The target is a DUF2325 domain-containing protein from Flavobacteriales, possibly one domain of a longer chain: MQVQLAVFGKNKEIVETLERVINKNEKWKAFCTCRQEELKWYMSTNKVDIVLYSSGIGASELEKVEEWISTNFPSVHQIHHYGGGSGLLQCEINSALAGIKPICKPERNLIR
The starting binder is an antibody Fv, a heavy chain (HC) and a light chain (LC), numbered sequentially along each chain: VH: QVQLQQPGAELVKPGASVRLSCKASGYTLNDYLVYWVRQRPGQGLQSIGGILFKYGAPNFNERFKTKATLTVDKSSSIAYLQLNSLTSEDSAVYYCTRDNPESDGFIFEYWGQGTLVTVSA VL: DIQMTQTTSSLSASLGDRVTISCRASQDIDNKLNWYQQKPDGTVKLLIYYASELQSGVSSRFSGSGSGTDYSLTIKNLEQEDIATYFCQQIYSLSLTFGGGTKLEIK

Predicted complex (target, then binder):
Amino acid sequence: MQVQLAVFGKNKEIVETLERVINKNEKWKAFCTCRQEELKWYMSTNKVDIVLYSSGIGASELEKVEEWISTNFPSVHQIHHYGGGSGLLQCEINSALAGIKPICKPERNLIR
Amino acid sequence: QVQLQQPGAELVKPGASVRLSCKASGYTLNDYLVYWVRQRPGQGLQSIGGILFKYGAPNFNERFKTKATLTVDKSSSIAYLQLNSLTSEDSAVYYCTRDNPESDGFIFEYWGQGTLVTVSA
Amino acid sequence: DIQMTQTTSSLSASLGDRVTISCRASQDIDNKLNWYQQKPDGTVKLLIYYASELQSGVSSRFSGSGSGTDYSLTIKNLEQEDIATYFCQQIYSLSLTFGGGTKLEIK
């Protein structure tokens, strides 16, 4: 069963890179967007297991999106990815699916 | 300049189906929303639904969920609205519109000229 | 669905006048409201987005205002080309809805 991810962030290059990295794993499928309204549109008609937040989202906007998802899709896992290599991303995804807090370390960066 | 091309008119019989096209030119990307709106004679604009062009992800207003189907042909830059089981109440002008993918939110900047669908026995 | 109400269906004014067209939402829509002009030939044009932002290429004679549930479109120094029907649209929910329209005629 393929895991469905939605990637949301404001840096187009990073979001597109995450899409490519995620889609290399045949067990995963990513939809990606820089637009809050496109995210909401996609989630309303497509199954999403994980929403992954990338960089550049303002704090007020992020809070509103997180609340909207928690209210409308309470079973969807919401994770933050603020850099690091594909190994950190894989660990973050696997931890979220298992319902545990990640104990992962970034490969190239120690920012939490 | 972005242009949305729609056929001018379609004449169909009750009970039939029709597929309306909306062809875009002048776009550089495919990450936009195509939205469909109808206008019955003497009435206002009524939302039908839309489709994310890149992903083929449709949403419909409730009253059109069984009446309408939305698809895309990415290679030709065409979006389609199919209307099923037509009745005289479906006689209307059908507009396509597109948002600006550089904006946050659904800001429908570009409009087709509309297709007049006449359902007549 | 969020209902959008334009209580004035028709409005008549003189050249050079200022008119205000009202739009009320059935709930708070957080300024997520667009205004459109539909000319008599059927041509539709975006005028205002996010309640108050003027679309590029639209005359500064048009302005939008309001918040919460109550919104307005103001047209100043009316010109013959302003003969049209004006629609509000909420973009707050994914079930996008239009107001019923306000037809503007010049005396």
């Amino acid at each position: 069963m393929q895991v469905q991810l939605a990637v949301f962030g404001k840096n187009k290059e990073i979001v597109e890179t995450l899409e490519r990295v995620i889609n290399k794993n045949e067990k995963w499928k990513a939809f990606c967007t820089c637009r809050q309204e496109e995210l909401k549109w996609y989630m309303s008609t497509n199954k999403v297991d994980i929403v992954l937040y990338s960089s550049g989202i303002g704090a007020s906007e992020l809070e509103k999106v997180e609340e909207w998802i928690s209210t409308n899709f309470p079973s969807v896992h919401q994770i933050h990815h603020y850099g690091g290599g594909s190994g950190l991303l894989q660990c973050e995804i696997n931890s979220a699916l298992a319902g545990i807090k990640p104990i992962c370390k970034p490969e190239r960066n120690l920012i939490r | 300049q972005v242009q949305l091309q729609q056929p001018g008119a379609e004449l169909v019989k009750p009970g039939a189906s029709v597929r309306l096209s909306c062809k875009a030119s002048g776009y550089t990307l495919n990450d936009y929303l195509v939205y469909w709106v109808r206008q019955r004679p003497g009435q206002g604009l009524q939302s039908i639904g839309g489709i994310l062009f890149k992903y083929g992800a449709p949403n419909f207003n409730e009253r059109f969920k069984t009446k309408a189907t939305l698809t895309v042909d990415k290679s030709s830059s065409i979006a389609y609205l199919q209307l099923n089981s037509l009745t005289s109440e479906d006689s209307a002008v059908y507009y396509c519109t597109r948002d600006n993918p550089e904006s946050d939110g659904f800001i429908f900047e570009y409009w087709g000229q509309g297709t007049l669908v006449t359902v007549s026995a | 669905d969020i209902q959008m109400t334009q209580t004035t269906s028709s409005l008549s004014a003189s050249l050079g006048d200022r008119v205000t067209i009202s739009c009320r939402a059935s709930q708070d829509i957080d300024n997520k409201l667009n205004w459109y002009q539909q000319k008599p030939d059927g041509t539709v044009k975006l005028l205002i987005y996010y309640a108050s932002e003027l679309q590029s290429g639209v005359s500064s004679r048009f302005s939008g205002s309001g918040s919460g549930t109550d919104y307005s479109l103001t047209i100043k120094n009316l010109e013959q080309e302003d003969i049209a029907t004006y629609f509000c649209q909420q973009i707050y929910s994914l079930s996008l809805t239009f107001g019923g329209g306000t037809k503007l005629e010049i005396k």

The modelled antibody sits mainly through its heavy chain on a helical face of the target, with target Trp41 near the centre. HC Leu33 and Tyr35 in CDR-H1, HC Leu52 in CDR-H2, HC Phe106 in CDR-H3 and LC Leu94 in CDR-L3 all lie against that tryptophan. Around it, charge and hydrogen bonds take over: HC Asp99 forms a salt bridge with target Arg35, HC Asp104 another with target Lys10, and HC Tyr55 hydrogen-bonds to target Glu19 and to the backbone of target Cys32. Every structure here is modelled, and the direction of each change in binding is a computational prediction, unconfirmed by measurement.

Trial 1 tests HC Ile51→Trp/Pro101→Asp, and it ranks far worse than the starting design, which remains the current lead. Ile51, in CDR-H2, only grazes target Trp41, and Pro101, in CDR-H3, only grazes target Arg35. With both changed, the model finds no reliable placement on the target. The much bulkier tryptophan may not fit at 51, though the pair cannot be separated.

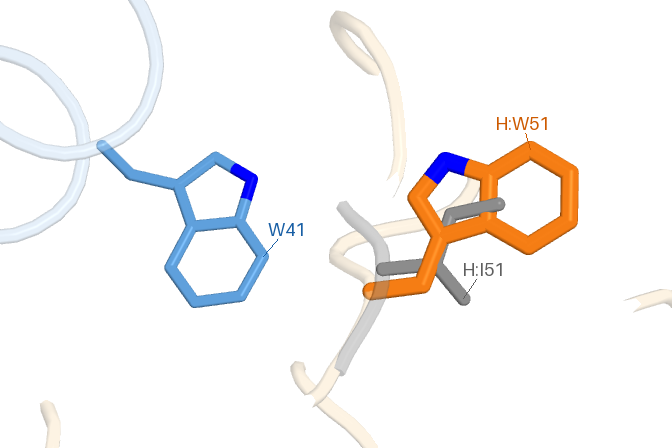
HC Ile51→Trp near target Trp41, with the old side chain in gray, the new one in orange and the target in blue. Dashes in these pictures mark polar contacts in a single prediction; the discussion ignores those that don't recur across predictions.

Trial 2 takes HC Gly50→Tyr/Asn59→Met. The predicted effect is strongly negative, and the current lead stays. Gly50 has only slight contact with target Trp41, while the side chain of Asn59 hydrogen-bonds to that residue's backbone and lies against target Trp41 and Thr45. The variant has no dependable pose. Methionine cannot replace the amide's hydrogen bond, and tyrosine adds much bulk at a glycine; either could contribute.

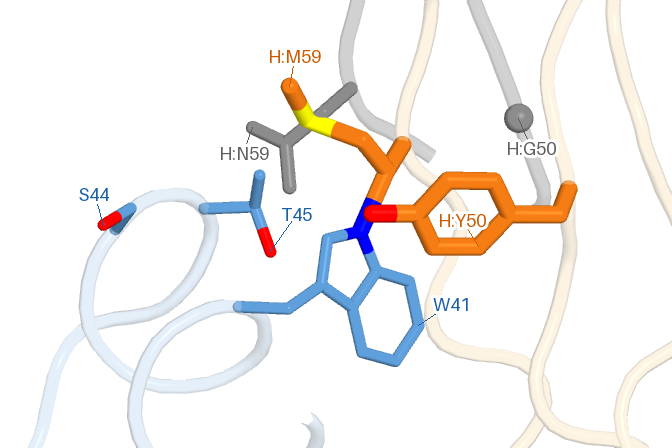
HC Asn59→Met and Gly50→Tyr near target Trp41, Ser44 and Thr45.

Trial 3 combines HC Tyr55→Leu/Phe106→His, which is computed to be far less favorable; neither mutation is kept. Leu55 still covers target Phe31 and reaches Tyr42, but the hydrogen bonds to target Glu19 and the Cys32 backbone are gone. His106 touches target Glu37 and no longer Trp41. Leucine has no hydroxyl, which probably accounts for part of the loss.

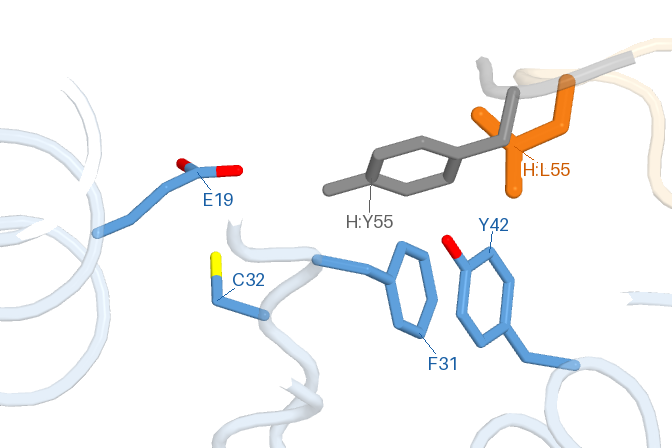
HC Tyr55→Leu beside target Glu19, Phe31, Cys32 and Tyr42.

Trial 4 joins HC Tyr55→Phe/Asp104→Thr, and predicted affinity falls, so the current lead is unchanged. Phe55 keeps the aromatic ring against target Phe31 and adds Tyr42, yet loses both of tyrosine's hydrogen bonds. Thr104 has no charge with which to hold the salt bridge to target Lys10. Each loss is a plausible cause, and the trial does not divide them.

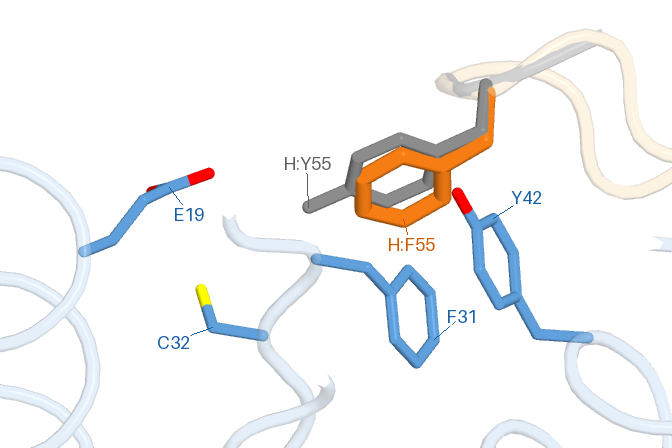
HC Tyr55→Phe beside target Glu19, Phe31, Cys32 and Tyr42.

Trial 5 brings HC Gly50→Ala/Ile51→Gln. This ranks far worse, and the lead does not move. Both CDR-H2 residues make only marginal contact with target Trp41 beforehand, and afterwards the model cannot place the binder with confidence. Lost contacts therefore explain little. Glutamine does put a polar side chain where a greasy one was, which may disturb the loop itself.

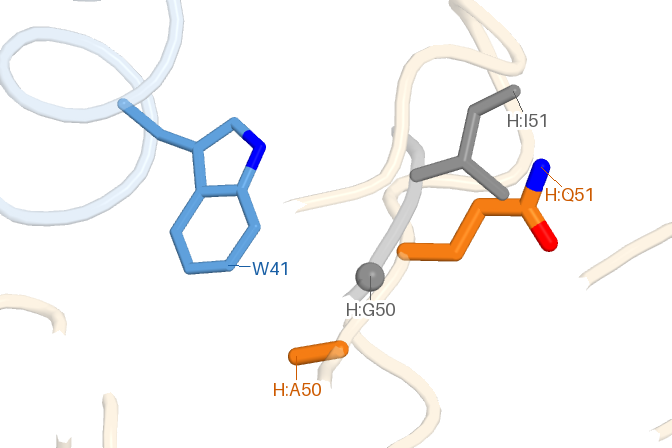
HC Gly50→Ala and Ile51→Gln near target Trp41.

Trial 6 carries HC Leu33→Ser/Gly50→Phe and is expected to hurt badly; the current lead stands. Leu33, in CDR-H1, rests against target Trp41. Serine is smaller and polar, so it likely offers that indole less hydrophobic cover, while phenylalanine adds bulk at 50. No trustworthy pose emerges, and the two effects remain tangled.

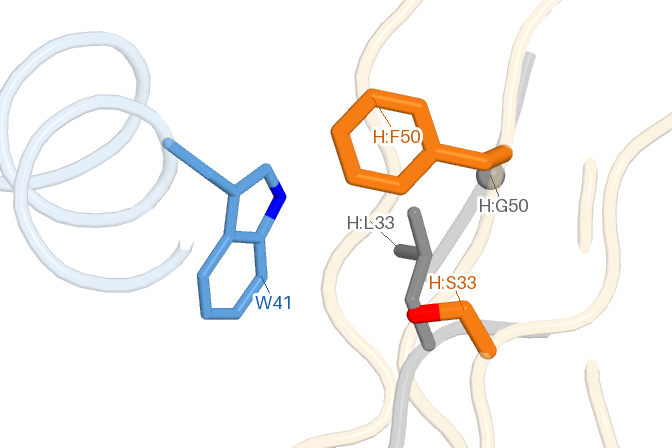
HC Leu33→Ser and Gly50→Phe near target Trp41.

Trial 7 pairs HC Tyr55→Phe/Asn100→Arg, and the result ranks worse, leaving the lead in place. Phe55 again touches target Phe31 and Tyr42 without the hydrogen bonds to Glu19 and Cys32. Arg100, in CDR-H3, makes only slight contact with target Arg35, as Asn100 did. Two positive charges so near each other are unlikely to help, and the lost hydroxyl may also count.

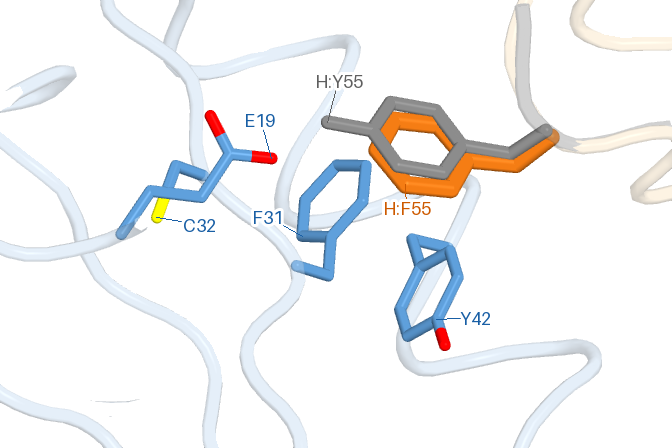
HC Tyr55→Phe beside target Glu19, Phe31, Cys32 and Tyr42.

Trial 8 introduces HC Gly50→Tyr/Pro58→Tyr, a change computed to be highly unfavorable, and it is dropped. Pro58, in CDR-H2, gives a backbone hydrogen bond to target Thr45, and Gly50 sits at the edge of target Trp41. The variant settles into no reliable pose. Two large rings replace two compact residues, so crowding is a reasonable suspicion, though which one matters is unresolved.

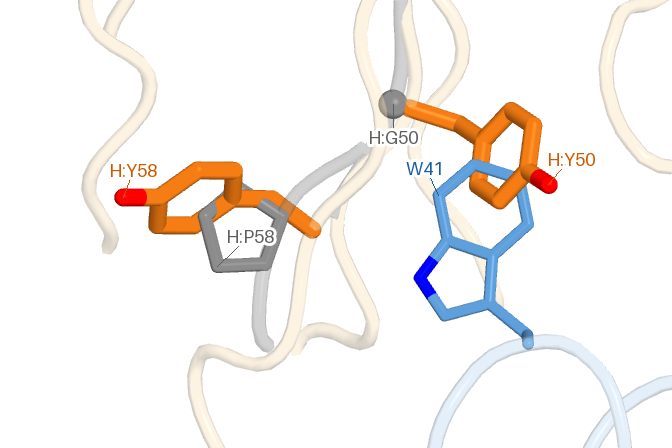
HC Pro58→Tyr and Gly50→Tyr, laid onto the earlier design's pose, near target Trp41.

Trial 9 applies HC Phe108→Leu/LC Leu94→Asn. It ranks better, and both mutations carry forward in a new current lead. Residue 108 has no steady target contact before or after. LC Asn94 still lies against target Trp41, as leucine did, while the salt bridge from HC Asp104 to target Lys10 disappears. The contacts do not explain the gain.

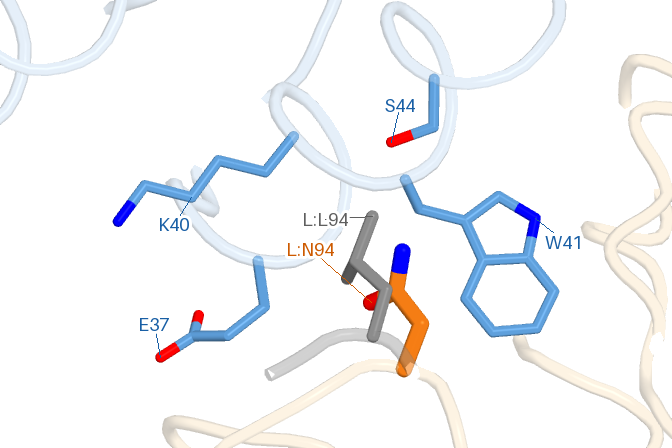
LC Leu94→Asn beside target Glu37, Lys40, Trp41 and Ser44.

Trial 10 sets HC Gly50→Asp/LC Asn94→Glu against this lead, and predicted affinity falls sharply; the lead holds. Before the change, Asn94 covers target Trp41 and Gly50 barely reaches it. Afterwards there is no dependable pose. Both mutations add negative charge facing a target surface already rich in glutamate, so repulsion is a likely contributor.

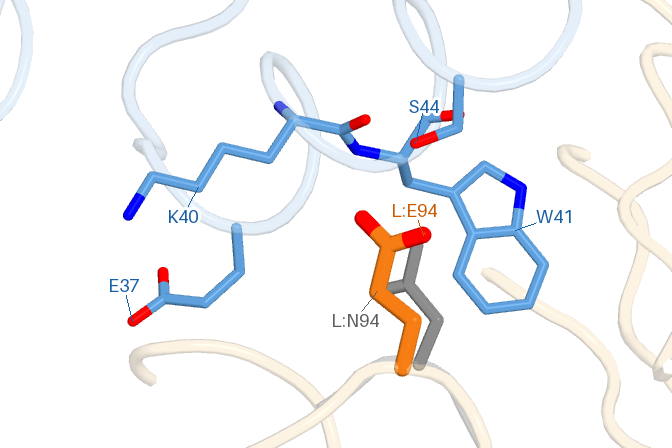
LC Asn94→Glu, laid onto the earlier design's pose, beside target Glu37, Lys40, Trp41 and Ser44.

Trial 11 makes HC Lys54→Tyr/Phe106→Met, and the predicted effect is negative, so neither is adopted. In the current lead, Lys54 of CDR-H2 forms a salt bridge with target Glu19; Tyr54 scarcely touches it. Met106 keeps phenylalanine's contacts with target Glu37, Glu38 and Trp41. HC Asp31 also loses its salt bridge with target Lys12. The lost positive charge at 54 is the plainest candidate, but not an isolated one.

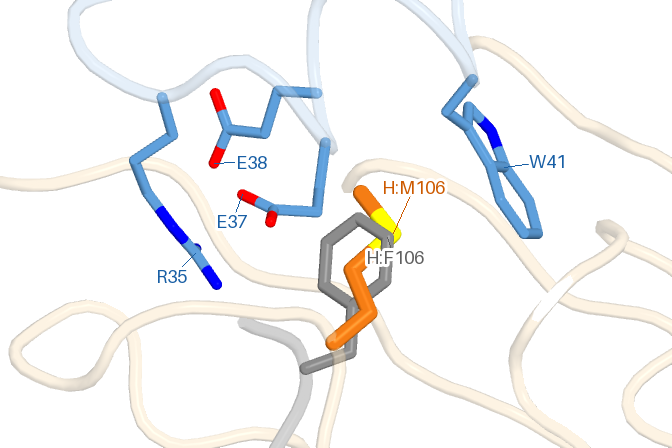
HC Phe106→Met beside target Arg35, Glu37, Glu38 and Trp41.

Trial 12 tries HC Leu33→Asn/Gly50→Asp. It ranks far worse, and the current lead is retained. Leu33 again starts out against target Trp41, and once more the altered binder has no confident placement. Asparagine is more polar than leucine and probably a poorer partner for the indole, while Asp50 brings a negative charge near target glutamates.

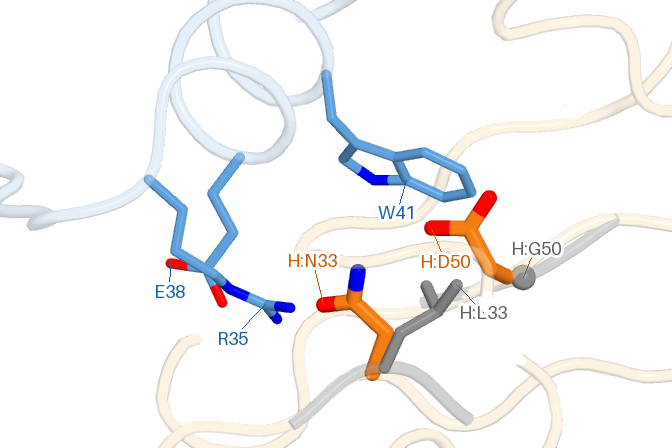
HC Leu33→Asn and Gly50→Asp, laid onto the earlier design's pose, near target Arg35, Glu38 and Trp41.

Trial 13 places HC Gly50→Trp/Tyr55→Phe in the lead and is expected to hurt a great deal; it goes no further. Here the whole binder shifts. Trp50 lies on target Glu37, and Phe55 meets target Phe31, Glu38 and Trp41 without tyrosine's hydrogen bonds. HC Leu33 and Tyr35 both come away from target Trp41. The bulk of Trp50 may force the move.

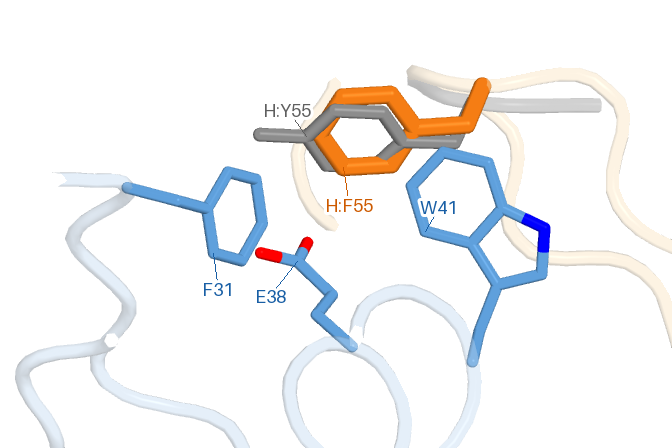
HC Tyr55→Phe near target Phe31, Glu38 and Trp41, with the old binder laid onto the new pose.

Trial 14 installs HC Ser103→Phe/Gly105→Phe, and the predicted effect is positive: this becomes the current lead. In CDR-H3, residue 103 keeps its backbone hydrogen bond to target Arg35. Residue 105 trades a similar backbone bond for broad contact with target Arg35, Glu37, Glu38 and Trp41, although HC Phe106 gives up Glu37 and Glu38. The added aromatic surface at 105 is a likely source of the gain, but the pair was tested together.

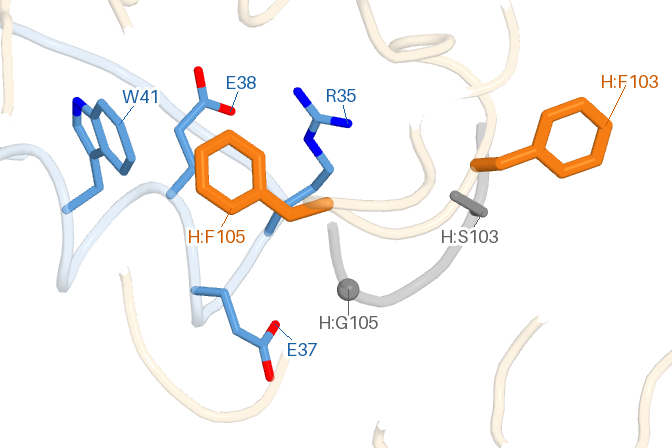
HC Gly105→Phe and Ser103→Phe beside target Arg35, Glu37, Glu38 and Trp41.

Trial 15 uses HC Gly50→Ile/Asp99→Trp, which is computed to be strongly unfavorable, and the lead survives intact. Asp99, in CDR-H3, holds a salt bridge with target Arg35. Tryptophan carries no charge to answer that arginine, and isoleucine adds bulk at 50. The model again offers no dependable pose, so the share of each is unknown.

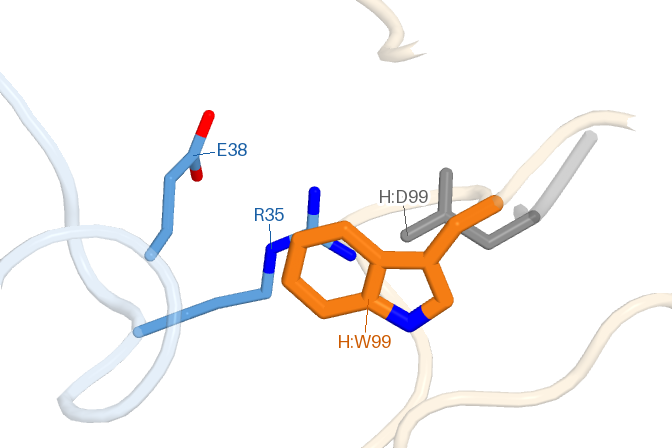
HC Asp99→Trp, laid onto the earlier design's pose, near target Arg35 and Glu38.

Trial 16 adds HC Pro58→Phe/Asp104→Glu. Predicted affinity rises, and both mutations enter the current lead. Phe58 retains the backbone hydrogen bond to target Thr45, and Glu104 keeps the negative charge and the light touch on target Arg35. HC Leu52 and Tyr55 even lose contact with target Tyr42. Nothing in these contacts accounts for the improvement.

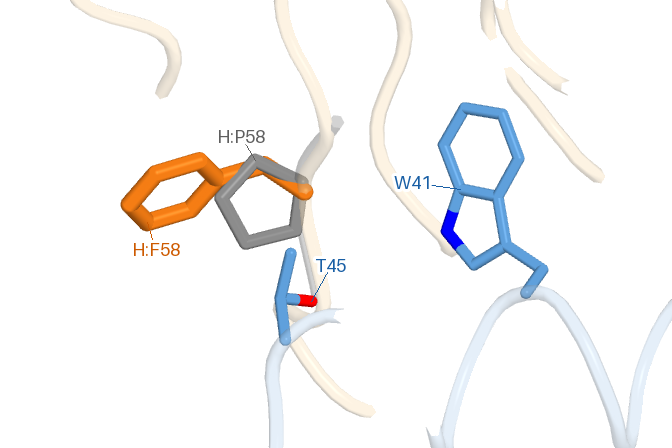
HC Pro58→Phe beside target Trp41 and Thr45.

Trial 17 changes HC Leu29→Tyr/Phe105→Lys, and it ranks worse, so the current lead stays. Residue 29, in CDR-H1, has little to do with the target either way. Lys105 gains a salt bridge with target Glu37 but gives up the contact with Arg35, Glu38 and Trp41, and the HC Lys54 salt bridge to target Glu19 also goes. One new charge pair probably does not repay the lost aromatic surface.

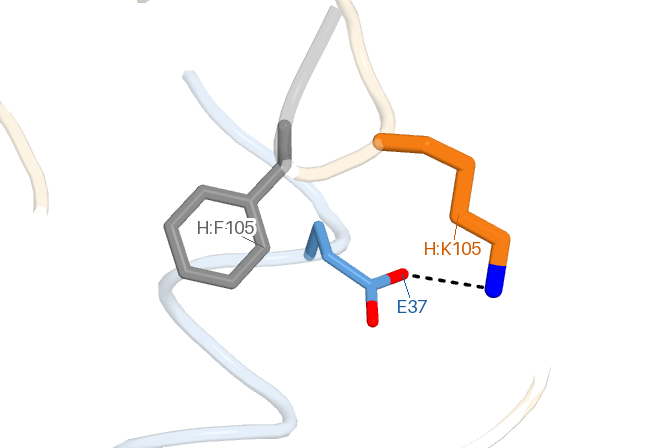
HC Phe105→Lys near target Glu37, with the old binder laid onto the new pose.

The overall best is therefore the lead from trial 16, predicted to be far better than the start. It carries HC Pro58→Phe, Ser103→Phe, Asp104→Glu, Gly105→Phe and Phe108→Leu with LC Leu94→Asn: VH: QVQLQQPGAELVKPGASVRLSCKASGYTLNDYLVYWVRQRPGQGLQSIGGILFKYGAFNFNERFKTKATLTVDKSSSIAYLQLNSLTSEDSAVYYCTRDNPEFEFFILEYWGQGTLVTVSA VL: DIQMTQTTSSLSASLGDRVTISCRASQDIDNKLNWYQQKPDGTVKLLIYYASELQSGVSSRFSGSGSGTDYSLTIKNLEQEDIATYFCQQIYSNSLTFGGGTKLEIK

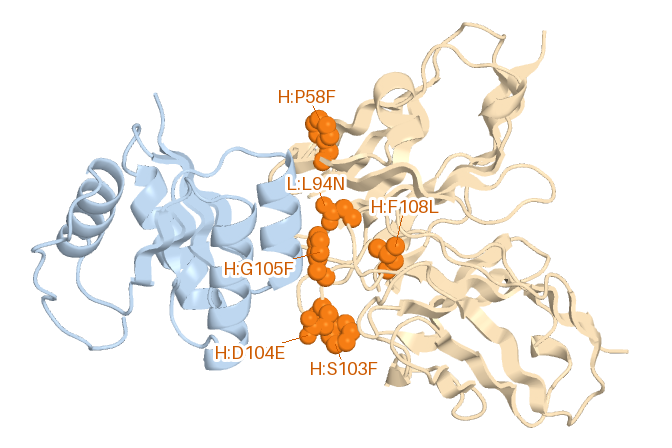
The whole final complex, target in pale blue and binder in pale orange, with the side chains that differ from the start as orange spheres.

What the predictions favor for this target is a hydrophobic, largely aromatic cradle around target Trp41, ringed by matched charges. HC Leu33, Tyr35, Leu52, Phe105 and Phe106 supply the cradle. Polar replacements at 33 fare badly, though always alongside a change at 50, and at 105 phenylalanine appears in a gain while lysine appears in a loss.

Around the rim, the target's glutamates call for positive charge, as from HC Lys54 toward Glu19 and LC Lys32 toward Glu37, while its Arg35 suits the negative HC Asp99. HC position 55 favors tyrosine, which offers both a ring and a hydroxyl; leucine and phenylalanine there appear only in losing trials. HC Asn59 is worth keeping for its hydrogen bond to the Trp41 backbone. LC position 94 accepts asparagine, whereas glutamate there fails in company with Asp50.

The clearest warning concerns HC Gly50: every trial that replaces it, with small, bulky or charged residues, ranks far worse, though never as a single change. HC Ile51 also looks best left alone, with the same caution. HC position 58 tolerates phenylalanine, and the failure of tyrosine there came with a change at 50. Since all the mutations were tested in pairs, these remain leanings of the model, best checked one at a time.